Biochemist: Which surface of this PEP-utilizing enzyme from Actinomycetes does the antibody Fv cover?

The target is: MSTPHPEAAPGEVLLTGIAAGPGTAVGPARIVGGPDDFARFRPGDVLVCRTTSPAWTPLLATACAVVTETGGLSAHAAIVARELGIPAVVAAPKAMITLTDGLLVRVDGTRGHVAVPNAGRI

The starting design is: VH: EVQLVESGGGLVQPGGSLRLSCAASGFTLELFGMNWVRQAPGKGLEWVGQIGITPLGVTTHYAESVKGRFTISRDDSKNSLYLQMNSLKTEDTAVYYCARFKRHKNKIDYWGQGTTVTVSS VL: DIVMTQTPLSLSVTPGQPASISCKSSQSLVNKNGINLLNWVLQKPGQSPQRLIYEASKRASGVPDRFSGSGSGTDFTLKISRVEAEDVGVYYCMQVLSLITFGQGTKLEIK

Backbone model:
Amino acid sequence: MSTPHPEAAPGEVLLTGIAAGPGTAVGPARIVGGPDDFARFRPGDVLVCRTTSPAWTPLLATACAVVTETGGLSAHAAIVARELGIPAVVAAPKAMITLTDGLLVRVDGTRGHVAVPNAGRI
Amino acid sequence: EVQLVESGGGLVQPGGSLRLSCAASGFTLELFGMNWVRQAPGKGLEWVGQIGITPLGVTTHYAESVKGRFTISRDDSKNSLYLQMNSLKTEDTAVYYCARFKRHKNKIDYWGQGTTVTVSS
Amino acid sequence: DIVMTQTPLSLSVTPGQPASISCKSSQSLVNKNGINLLNWVLQKPGQSPQRLIYEASKRASGVPDRFSGSGSGTDFTLKISRVEAEDVGVYYCMQVLSLITFGQGTKLEIK
């Protein structure tokens, strides 16, 4: 039995990682473990994964933000996110199990936070 | 440094064809939608058309004035954008610019230097 | 098609004085996220167009803070607080909500 996520307060930080691409975005978390999950990703989702490689570029190109469990400022996800101008938080441990698939999150790539959206957010 | 360099302009007779190229450098073209914009002598800017990225279905859209005559294509492996212009008219005389669209910021952020097309008898 | 209408079409300004350019769209430029999808572009004499303002009010990188954009929906304004000689050129508003449409341009000259 999985423990249900408690209702988090607006603005509550759920994860911290390395600030790898500045800015903020709000979108549904999409947990992508590998190519078998690529079809579940929709444009505007937050890409949540362990790491990325060139095969993941189509997902990154349509994501509103990216969160990875590993990597640093030179990781593929970080480099592509900065080129696109989307928020990126990398090296966020356990992101794929901490975030619920479909959960609306605010990715703050300037501070390296993944948080509950602020009050009044759609 | 992001650069866009158009080429392939020139003098052509009405009914003729030209193919314009836009060479991109300093960025990964594959990640961006691209536009062609033109400017007739002494006139304002006029949008010609756009081409999307492969993950979004690589769609093209054209201004009504060029639909059916112009075709936009991209070769991401060569970091290049193309405009094939057929059945040219004197009204197509203009400087042609390629422009990068940054969808996540809702802007055109870089323009090329332009290439001149003259359609004249 | 969304029609963009600029006024004035020509503007002559004494250096150091303010300038204001209006842009009206035939339909609202607000997207589903409440963002106004209007750009301002400057074309200096003999040059290609260059970015100036995006999302109605955000300055592009490298744009001096004397440039400001405002407005929402169908009515937008570009202001230059103190015109300088380098500001000479043609200013275009440009919508990016549905394809791309430009205004007619406003030519800014120095008296």
């Amino acid at each position: 039995m999985s423990t249900p996520h408690p209702e988090a307060a607006p603005g509550e930080v759920l994860l911290t990682g390395i600030a790898a691409g500045p800015g903020t975005a709000v979108g549904p978390a999409r947990i992508v473990g590998g190519p078998d999950d690529f079809a579940r990703f929709r444009p505007g989702d937050v890409l949540v994964c362990r790491t990325t490689s060139p095969a993941w570029t189509p997902l990154l190109a349509t994501a509103c933000a990216v969160v990875t469990e590993t990597g640093g400022l030179s990781a593929h996800a970080a480099i592509v996110a900065r080129e696109l101008g989307i928020p990126a938080v990398v090296a966020a441990p356990k992101a794929m199990i901490t975030l619920t698939d479909g959960l609306l999150v605010r990715v703050d790539g300037t501070r390296g936070h993944v948080a509950v959206p602020n009050a009044g957010r759609i | 440094e992001v650069q866009l360099v158009e080429s392939g302009g020139g003098l052509v007779q009405p009914g003729g064809s030209l193919r314009l190229s836009c060479a991109a450098s300093g960025f990964t073209l594959e990640l961006f939608g691209m536009n062609w914009v033109r400017q007739a002598p002494g006139k304002g800017l006029e949008w010609v058309g756009q081409i999307g990225i492969t993950p979004l279905g690589v769609t093209t859209h054209y201004a009504e004035s060029v639909k059916g005559r112009f075709t936009i294509s991209r070769d991401d492996s060569k970091n290049s954008l193309y405009l094939q212009m057929n059945s040219l008219k004197t009204e197509d005389t203009a400087v042609y610019y390629c422009a990068r669209f940054k969808r996540h910021k809702n802007k055109i952020d870089y323009w090329g230097q332009g290439t001149t097309v003259t359609v004249s008898s | 098609d969304i029609v963009m209408t600029q006024t004035p079409l020509s503007l002559s300004v004494t250096p150091g004085q303010p300038a204001s350019i209006s842009c009206k769209s035939s339909q609202s430029l607000v997207n589903k996220n409440g963002i106004n999808l209007l750009n301002w572009v400057l074309q200096k004499p003999g040059q290609s167009p260059q970015r100036l303002i995006y999302e109605a009010s955000k300055r592009a990188s490298g744009v001096p803070d004397r440039f400001s954009g405002s407005g929402s929906g169908t009515d937008f304004t570009l202001k230059i607080s103190r015109v300088e000689a380098e500001d000479v050129g043609v200013y275009y508003c440009m919508q990016v909500l549905s394809l791309i449409t430009f205004g007619q341009g406003t030519k800014l000259e120095i008296k």

Structural biologist: A largely nonpolar patch of helices and loops. VH Leu31 lies against the target's Val80, Glu83 and Leu84, and VH Thr28 hydrogen-bonds to Glu83. CDR-H2 reaches Pro43, Pro58 and Thr62, while CDR-H3 meets Ala61, Leu84 and Ile86. Binder residues carry VH or VL, the rest are the target's, and numbering is sequential along each chain. Nothing here is measured; structures and binding effects alike are computed.

Biochemist: What comes of valine in place of VH Leu31, lysine in place of VH Arg103, proline in place of VH Lys105 and arginine in place of VL Asn33? Unlike the leucine, the other three only graze the target.

Structural biologist: The variant ranks lower, so the starting design remains the parent, the one we build on. It cannot be placed reliably on the target, and no single edit can be blamed.

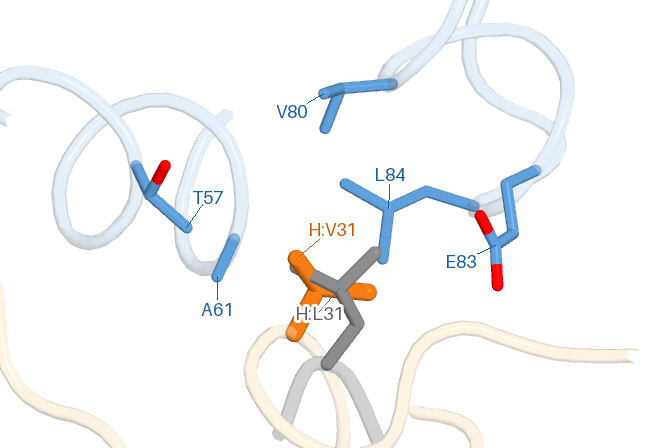
Valine (orange, new) in place of VH Leu31 (gray, old), with the target's Val80, Glu83 and Leu84 in blue. Dashes in these pictures mark polar contacts in a single prediction; the discussion ignores those that don't recur across predictions.

Biochemist: And valine in place of VH Ile53, which just brushes Ala61?

Structural biologist: That is a large predicted gain, and it becomes the parent. The valine nestles against Pro58, Ala61 and Thr62. VH Pro55 moves from Pro58 to Phe41 and Pro43, VH Leu56 leaves Pro43 and Thr62, and VH Glu30 reaches Thr57. Shedding one methyl group probably lets CDR-H2 settle more snugly.

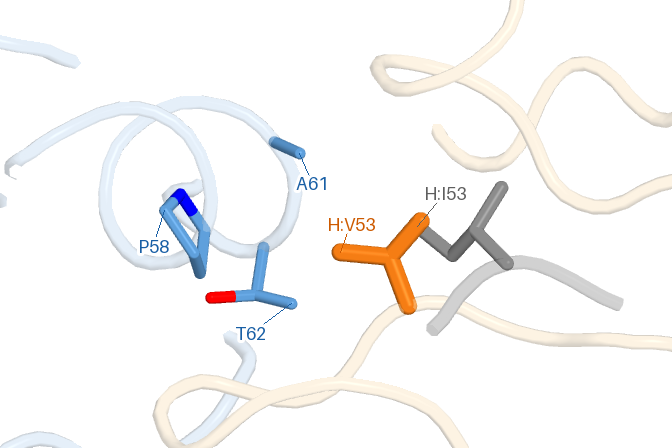
Valine in place of VH Ile53, with Pro58, Ala61 and Thr62.

Biochemist: What about tryptophan in place of VH His104, which now rests on Ile86?

Structural biologist: It is predicted to bind far worse, so histidine stays. Tryptophan keeps Ile86 and adds a hydrogen bond to the Leu84 backbone, so the contacts don't explain the loss. Its bulk may be hard to accommodate.

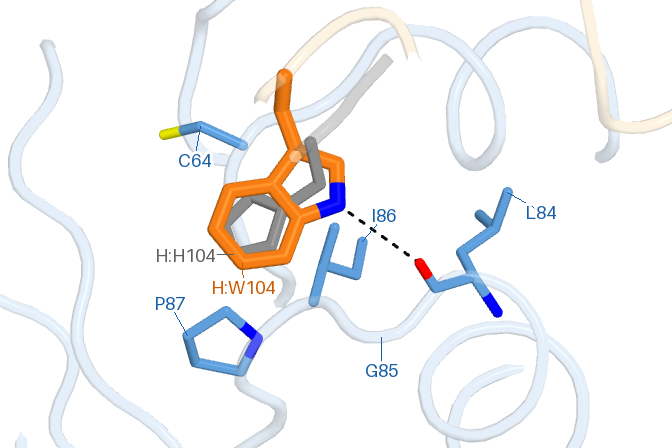
Tryptophan in place of VH His104, with Leu84, Gly85 and Ile86.

Biochemist: VH Arg103 leans on Thr62. How does phenylalanine fare in its place?

Structural biologist: It ranks far lower and is dropped. The ring still meets Thr62, but VH Pro55 trades Thr62 for Leu59, and VH Glu30 loses Thr57. A rigid ring may disturb neighboring packing that the flexible arginine allows.

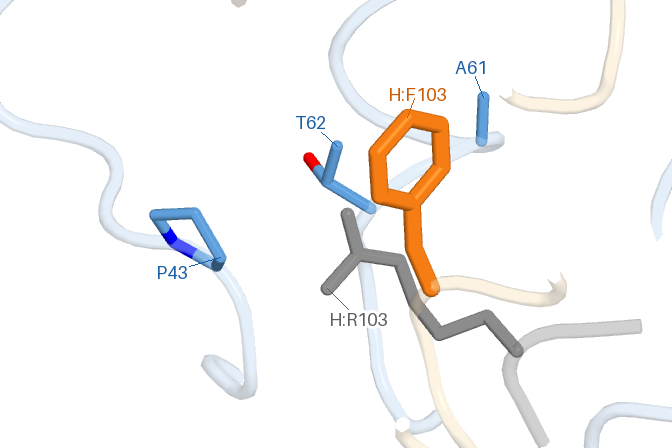
Phenylalanine in place of VH Arg103, with Pro43, Ala61 and Thr62.

Biochemist: Suppose we combine leucine in place of VH Phe32, valine in place of both VH Thr54 and VH Gly57, and tyrosine in place of VH Arg103. The phenylalanine covers Glu83 and Leu84, the arginine meets Thr62, and the other two skim Pro58.

Structural biologist: The result is far inferior by the score, and the parent stands. No dependable binding arrangement emerges, so there are no contacts to tell us why.

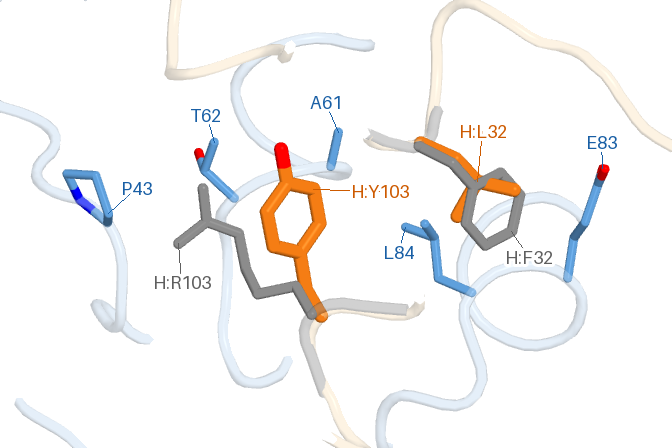
Tyrosine in place of VH Arg103 and leucine in place of VH Phe32, overlaid on the parent's pose, with Thr62, Glu83 and Leu84.

Biochemist: What about alanine in place of VH Leu31, phenylalanine in place of VH Leu56, lysine in place of VH Gly57 and leucine in place of VH Lys102? VH Leu31 spans Thr57, Val80, Glu83 and Leu84, and VH Leu56 meets Phe38. The glycine grazes Pro58, and the old lysine Leu84.

Structural biologist: A large predicted loss, so none is kept. The binder shifts, alanine makes only glancing contacts, and VH Pro55 loses Phe41. The phenylalanine meets Ala39 and the new leucine Leu84, while the new lysine finds no lasting partner. Shrinking VH Leu31 is a plausible cause, though it isn't isolated here.

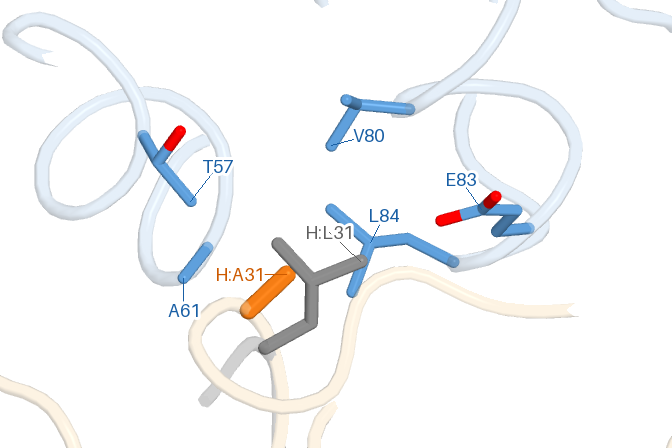
Alanine in place of VH Leu31, with Thr57, Val80, Glu83 and Leu84.

Biochemist: And glutamate in place of VH Thr54, which lightly touches Pro58 and Thr62?

Structural biologist: This variant ranks higher and becomes the parent. Glutamate only skims those two residues and Pro43, so packing offers little explanation. Its charge or an effect on loop shape might help.

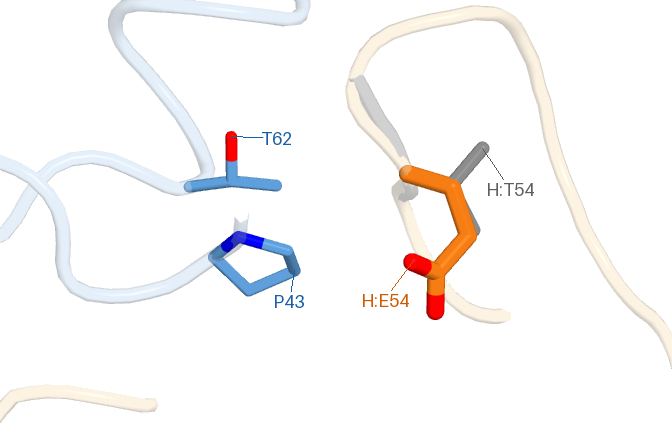
Glutamate in place of VH Thr54, with Pro43 and Thr62.

Biochemist: In this parent VH Phe32 sits on Leu84. What does tryptophan do in its place?

Structural biologist: It is predicted to bind worse, leaving the parent unchanged. The larger ring also sits on Leu84, and VH His104 gains packing against Gly85. Neither accounts for the drop.

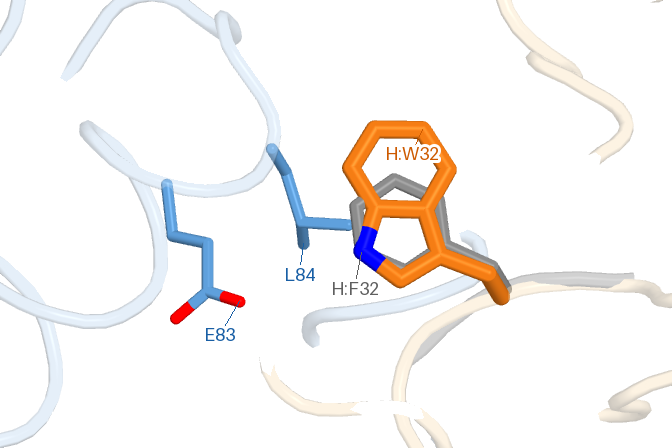
Tryptophan in place of VH Phe32, with Glu83 and Leu84.

Biochemist: What happens with isoleucine back in place of VH Val53, which lies against Pro58 and Ala61?

Structural biologist: The design ranks far lower, so valine stays. Isoleucine merely brushes Ala61 and Thr62. VH Pro55 returns to Pro58, giving up Phe41, Pro43 and Thr62, and VH Leu56 returns to Pro43. That reversal supports the idea that the extra methyl group keeps the loop from seating.

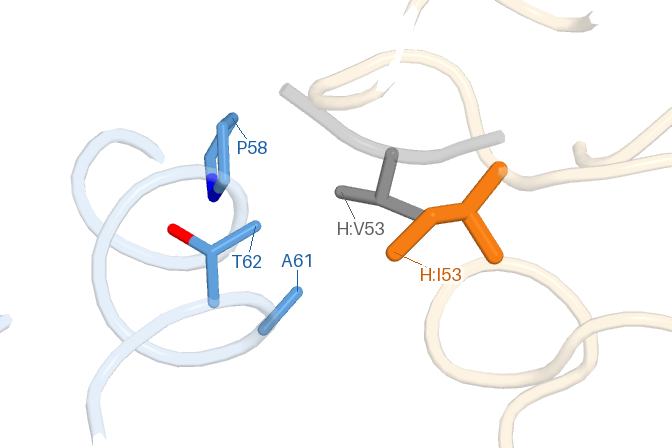
Isoleucine in place of VH Val53, with Pro58, Ala61 and Thr62.

Biochemist: Take tyrosine in place of VH Phe101, asparagine in place of VH Lys102, tyrosine in place of VL Leu97 and aspartate in place of VL Ser98. The lysine grazes Leu84, and the others have no consistent target contact.

Structural biologist: Together they are inferior by the score and are set aside. Asparagine still grazes Leu84, and the other three remain unengaged. VH Leu31 gains Ala61, and VH His104 hydrogen-bonds to that residue's backbone, which leaves the loss unexplained.

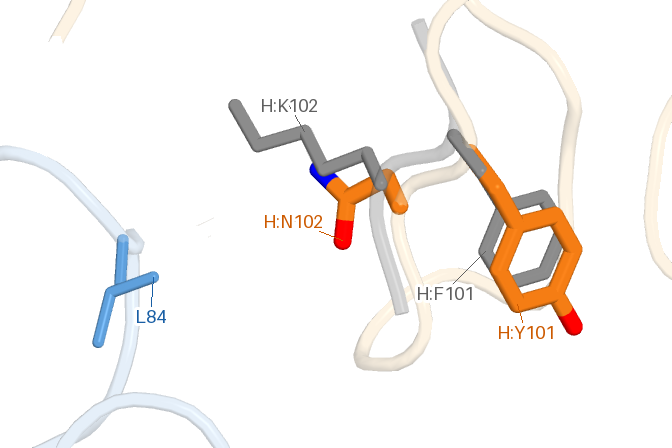
Asparagine in place of VH Lys102 and tyrosine in place of VH Phe101, with Leu84.

Biochemist: How about phenylalanine in place of VH His104? Here the histidine rests on Ile86 and hydrogen-bonds to the Gly85 backbone.

Structural biologist: It brings a predicted loss, and histidine is retained. Phenylalanine touches Gly44, Thr62, Ala63, Cys64 and Ile86, but its ring cannot make that hydrogen bond. Since tryptophan makes one and still ranks lower, the site may prefer a ring both small and polar.

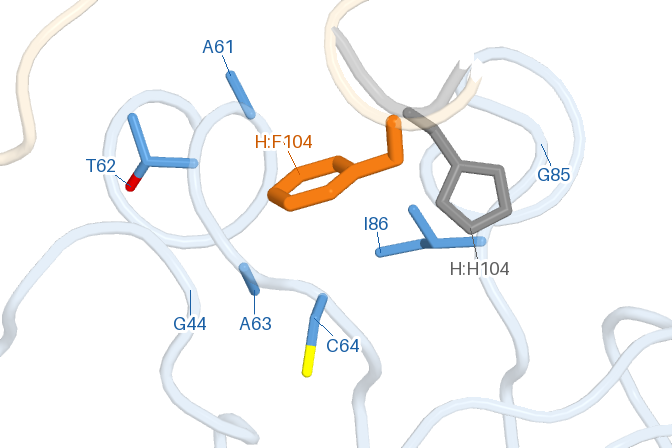
Phenylalanine in place of VH His104, with Gly44, Thr62, Ala63, Cys64 and Ile86.

Biochemist: And proline in place of VH Leu56, which covers Phe38 and Ala39?

Structural biologist: Predicted binding is far worse, so leucine remains. Proline loses both partners and only skims Pro58, while VH Pro55 comes off Phe41. It probably lacks the reach, and consecutive prolines may distort the loop.

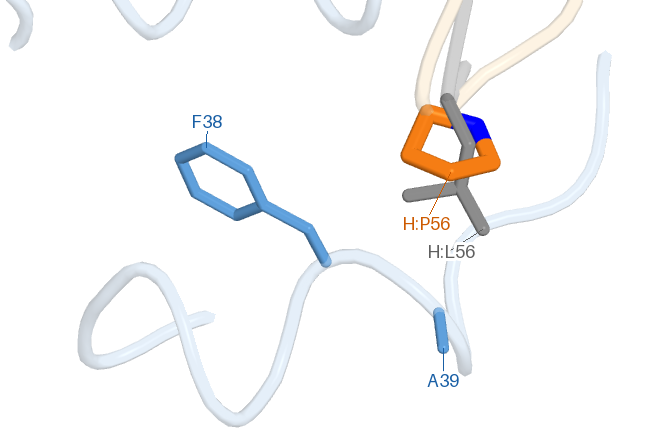
Proline in place of VH Leu56, with Phe38 and Ala39.

Biochemist: What does valine in place of VH Leu31 do alone? The leucine still spans Thr57, Val80, Glu83 and Leu84.

Structural biologist: It ranks far lower and isn't carried forward. Valine holds Thr57 and Leu84 but loses Val80 and Glu83, apparently being too short to bridge the patch.

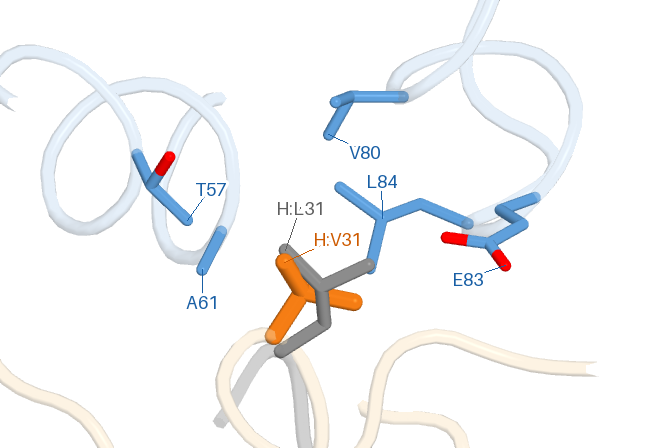
Valine in place of VH Leu31, with Thr57, Val80, Glu83 and Leu84.

Biochemist: Consider tryptophan in place of VH Phe32, leucine in place of VH Gly52, tyrosine in place of VH Phe101 and asparagine in place of VH Lys102. VH Phe32 sits on Leu84, the lysine grazes it, and the others make no stable target contact.

Structural biologist: This combination is predicted to bind better, and all four edits are kept. Tryptophan sits on Leu84, while the other three have no lasting hold on the target. Only the leucine is untried; the rest appear in lower-ranking variants. It might support the loops from within, or the edits might cooperate, but none can be credited alone.

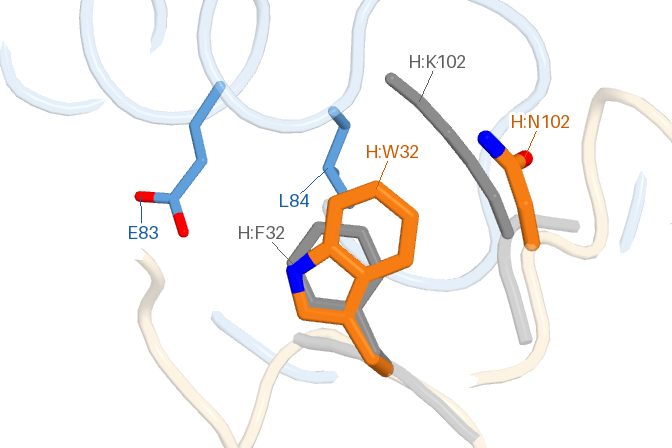
Tryptophan in place of VH Phe32 and asparagine in place of VH Lys102, with Glu83 and Leu84.

Biochemist: Which design is best overall?

Structural biologist: That one, carrying VH Trp32, VH Leu52, VH Val53, VH Glu54, VH Tyr101 and VH Asn102. It ranks far higher than the start, and its interface is confidently predicted.

Its sequence is: VH: EVQLVESGGGLVQPGGSLRLSCAASGFTLELWGMNWVRQAPGKGLEWVGQILVEPLGVTTHYAESVKGRFTISRDDSKNSLYLQMNSLKTEDTAVYYCARYNRHKNKIDYWGQGTTVTVSS VL: DIVMTQTPLSLSVTPGQPASISCKSSQSLVNKNGINLLNWVLQKPGQSPQRLIYEASKRASGVPDRFSGSGSGTDFTLKISRVEAEDVGVYYCMQVLSLITFGQGTKLEIK

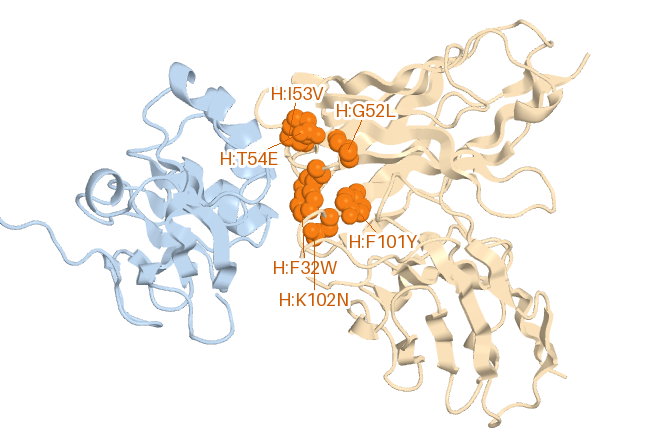
The final complex, with the target pale blue, the binder pale orange and side chains that differ from the start as orange spheres.

Biochemist: So what does this target want from a binder?

Structural biologist: The predictions favor closely fitted nonpolar side chains on the VH loops. VH Leu31 has the length to span Thr57, Val80, Glu83 and Leu84, flanked by VH Trp32 on Leu84 and VH Thr28 hydrogen-bonding to Glu83. Compact VH Val53 fits against Pro58, Ala61 and Thr62, apparently letting VH Pro55 reach Phe41 and Pro43, and VH Leu56 cover Phe38 and Ala39. Polar residues have their places too: VH Glu54 at the margin, flexible VH Arg103 on Thr62 and the small ring of VH His104 on Ile86.

The predictions argue against shortening VH Leu31, isoleucine in place of VH Val53, proline in place of VH Leu56, and large hydrophobic rings in place of VH Arg103 or VH His104, even when they touch more of the target.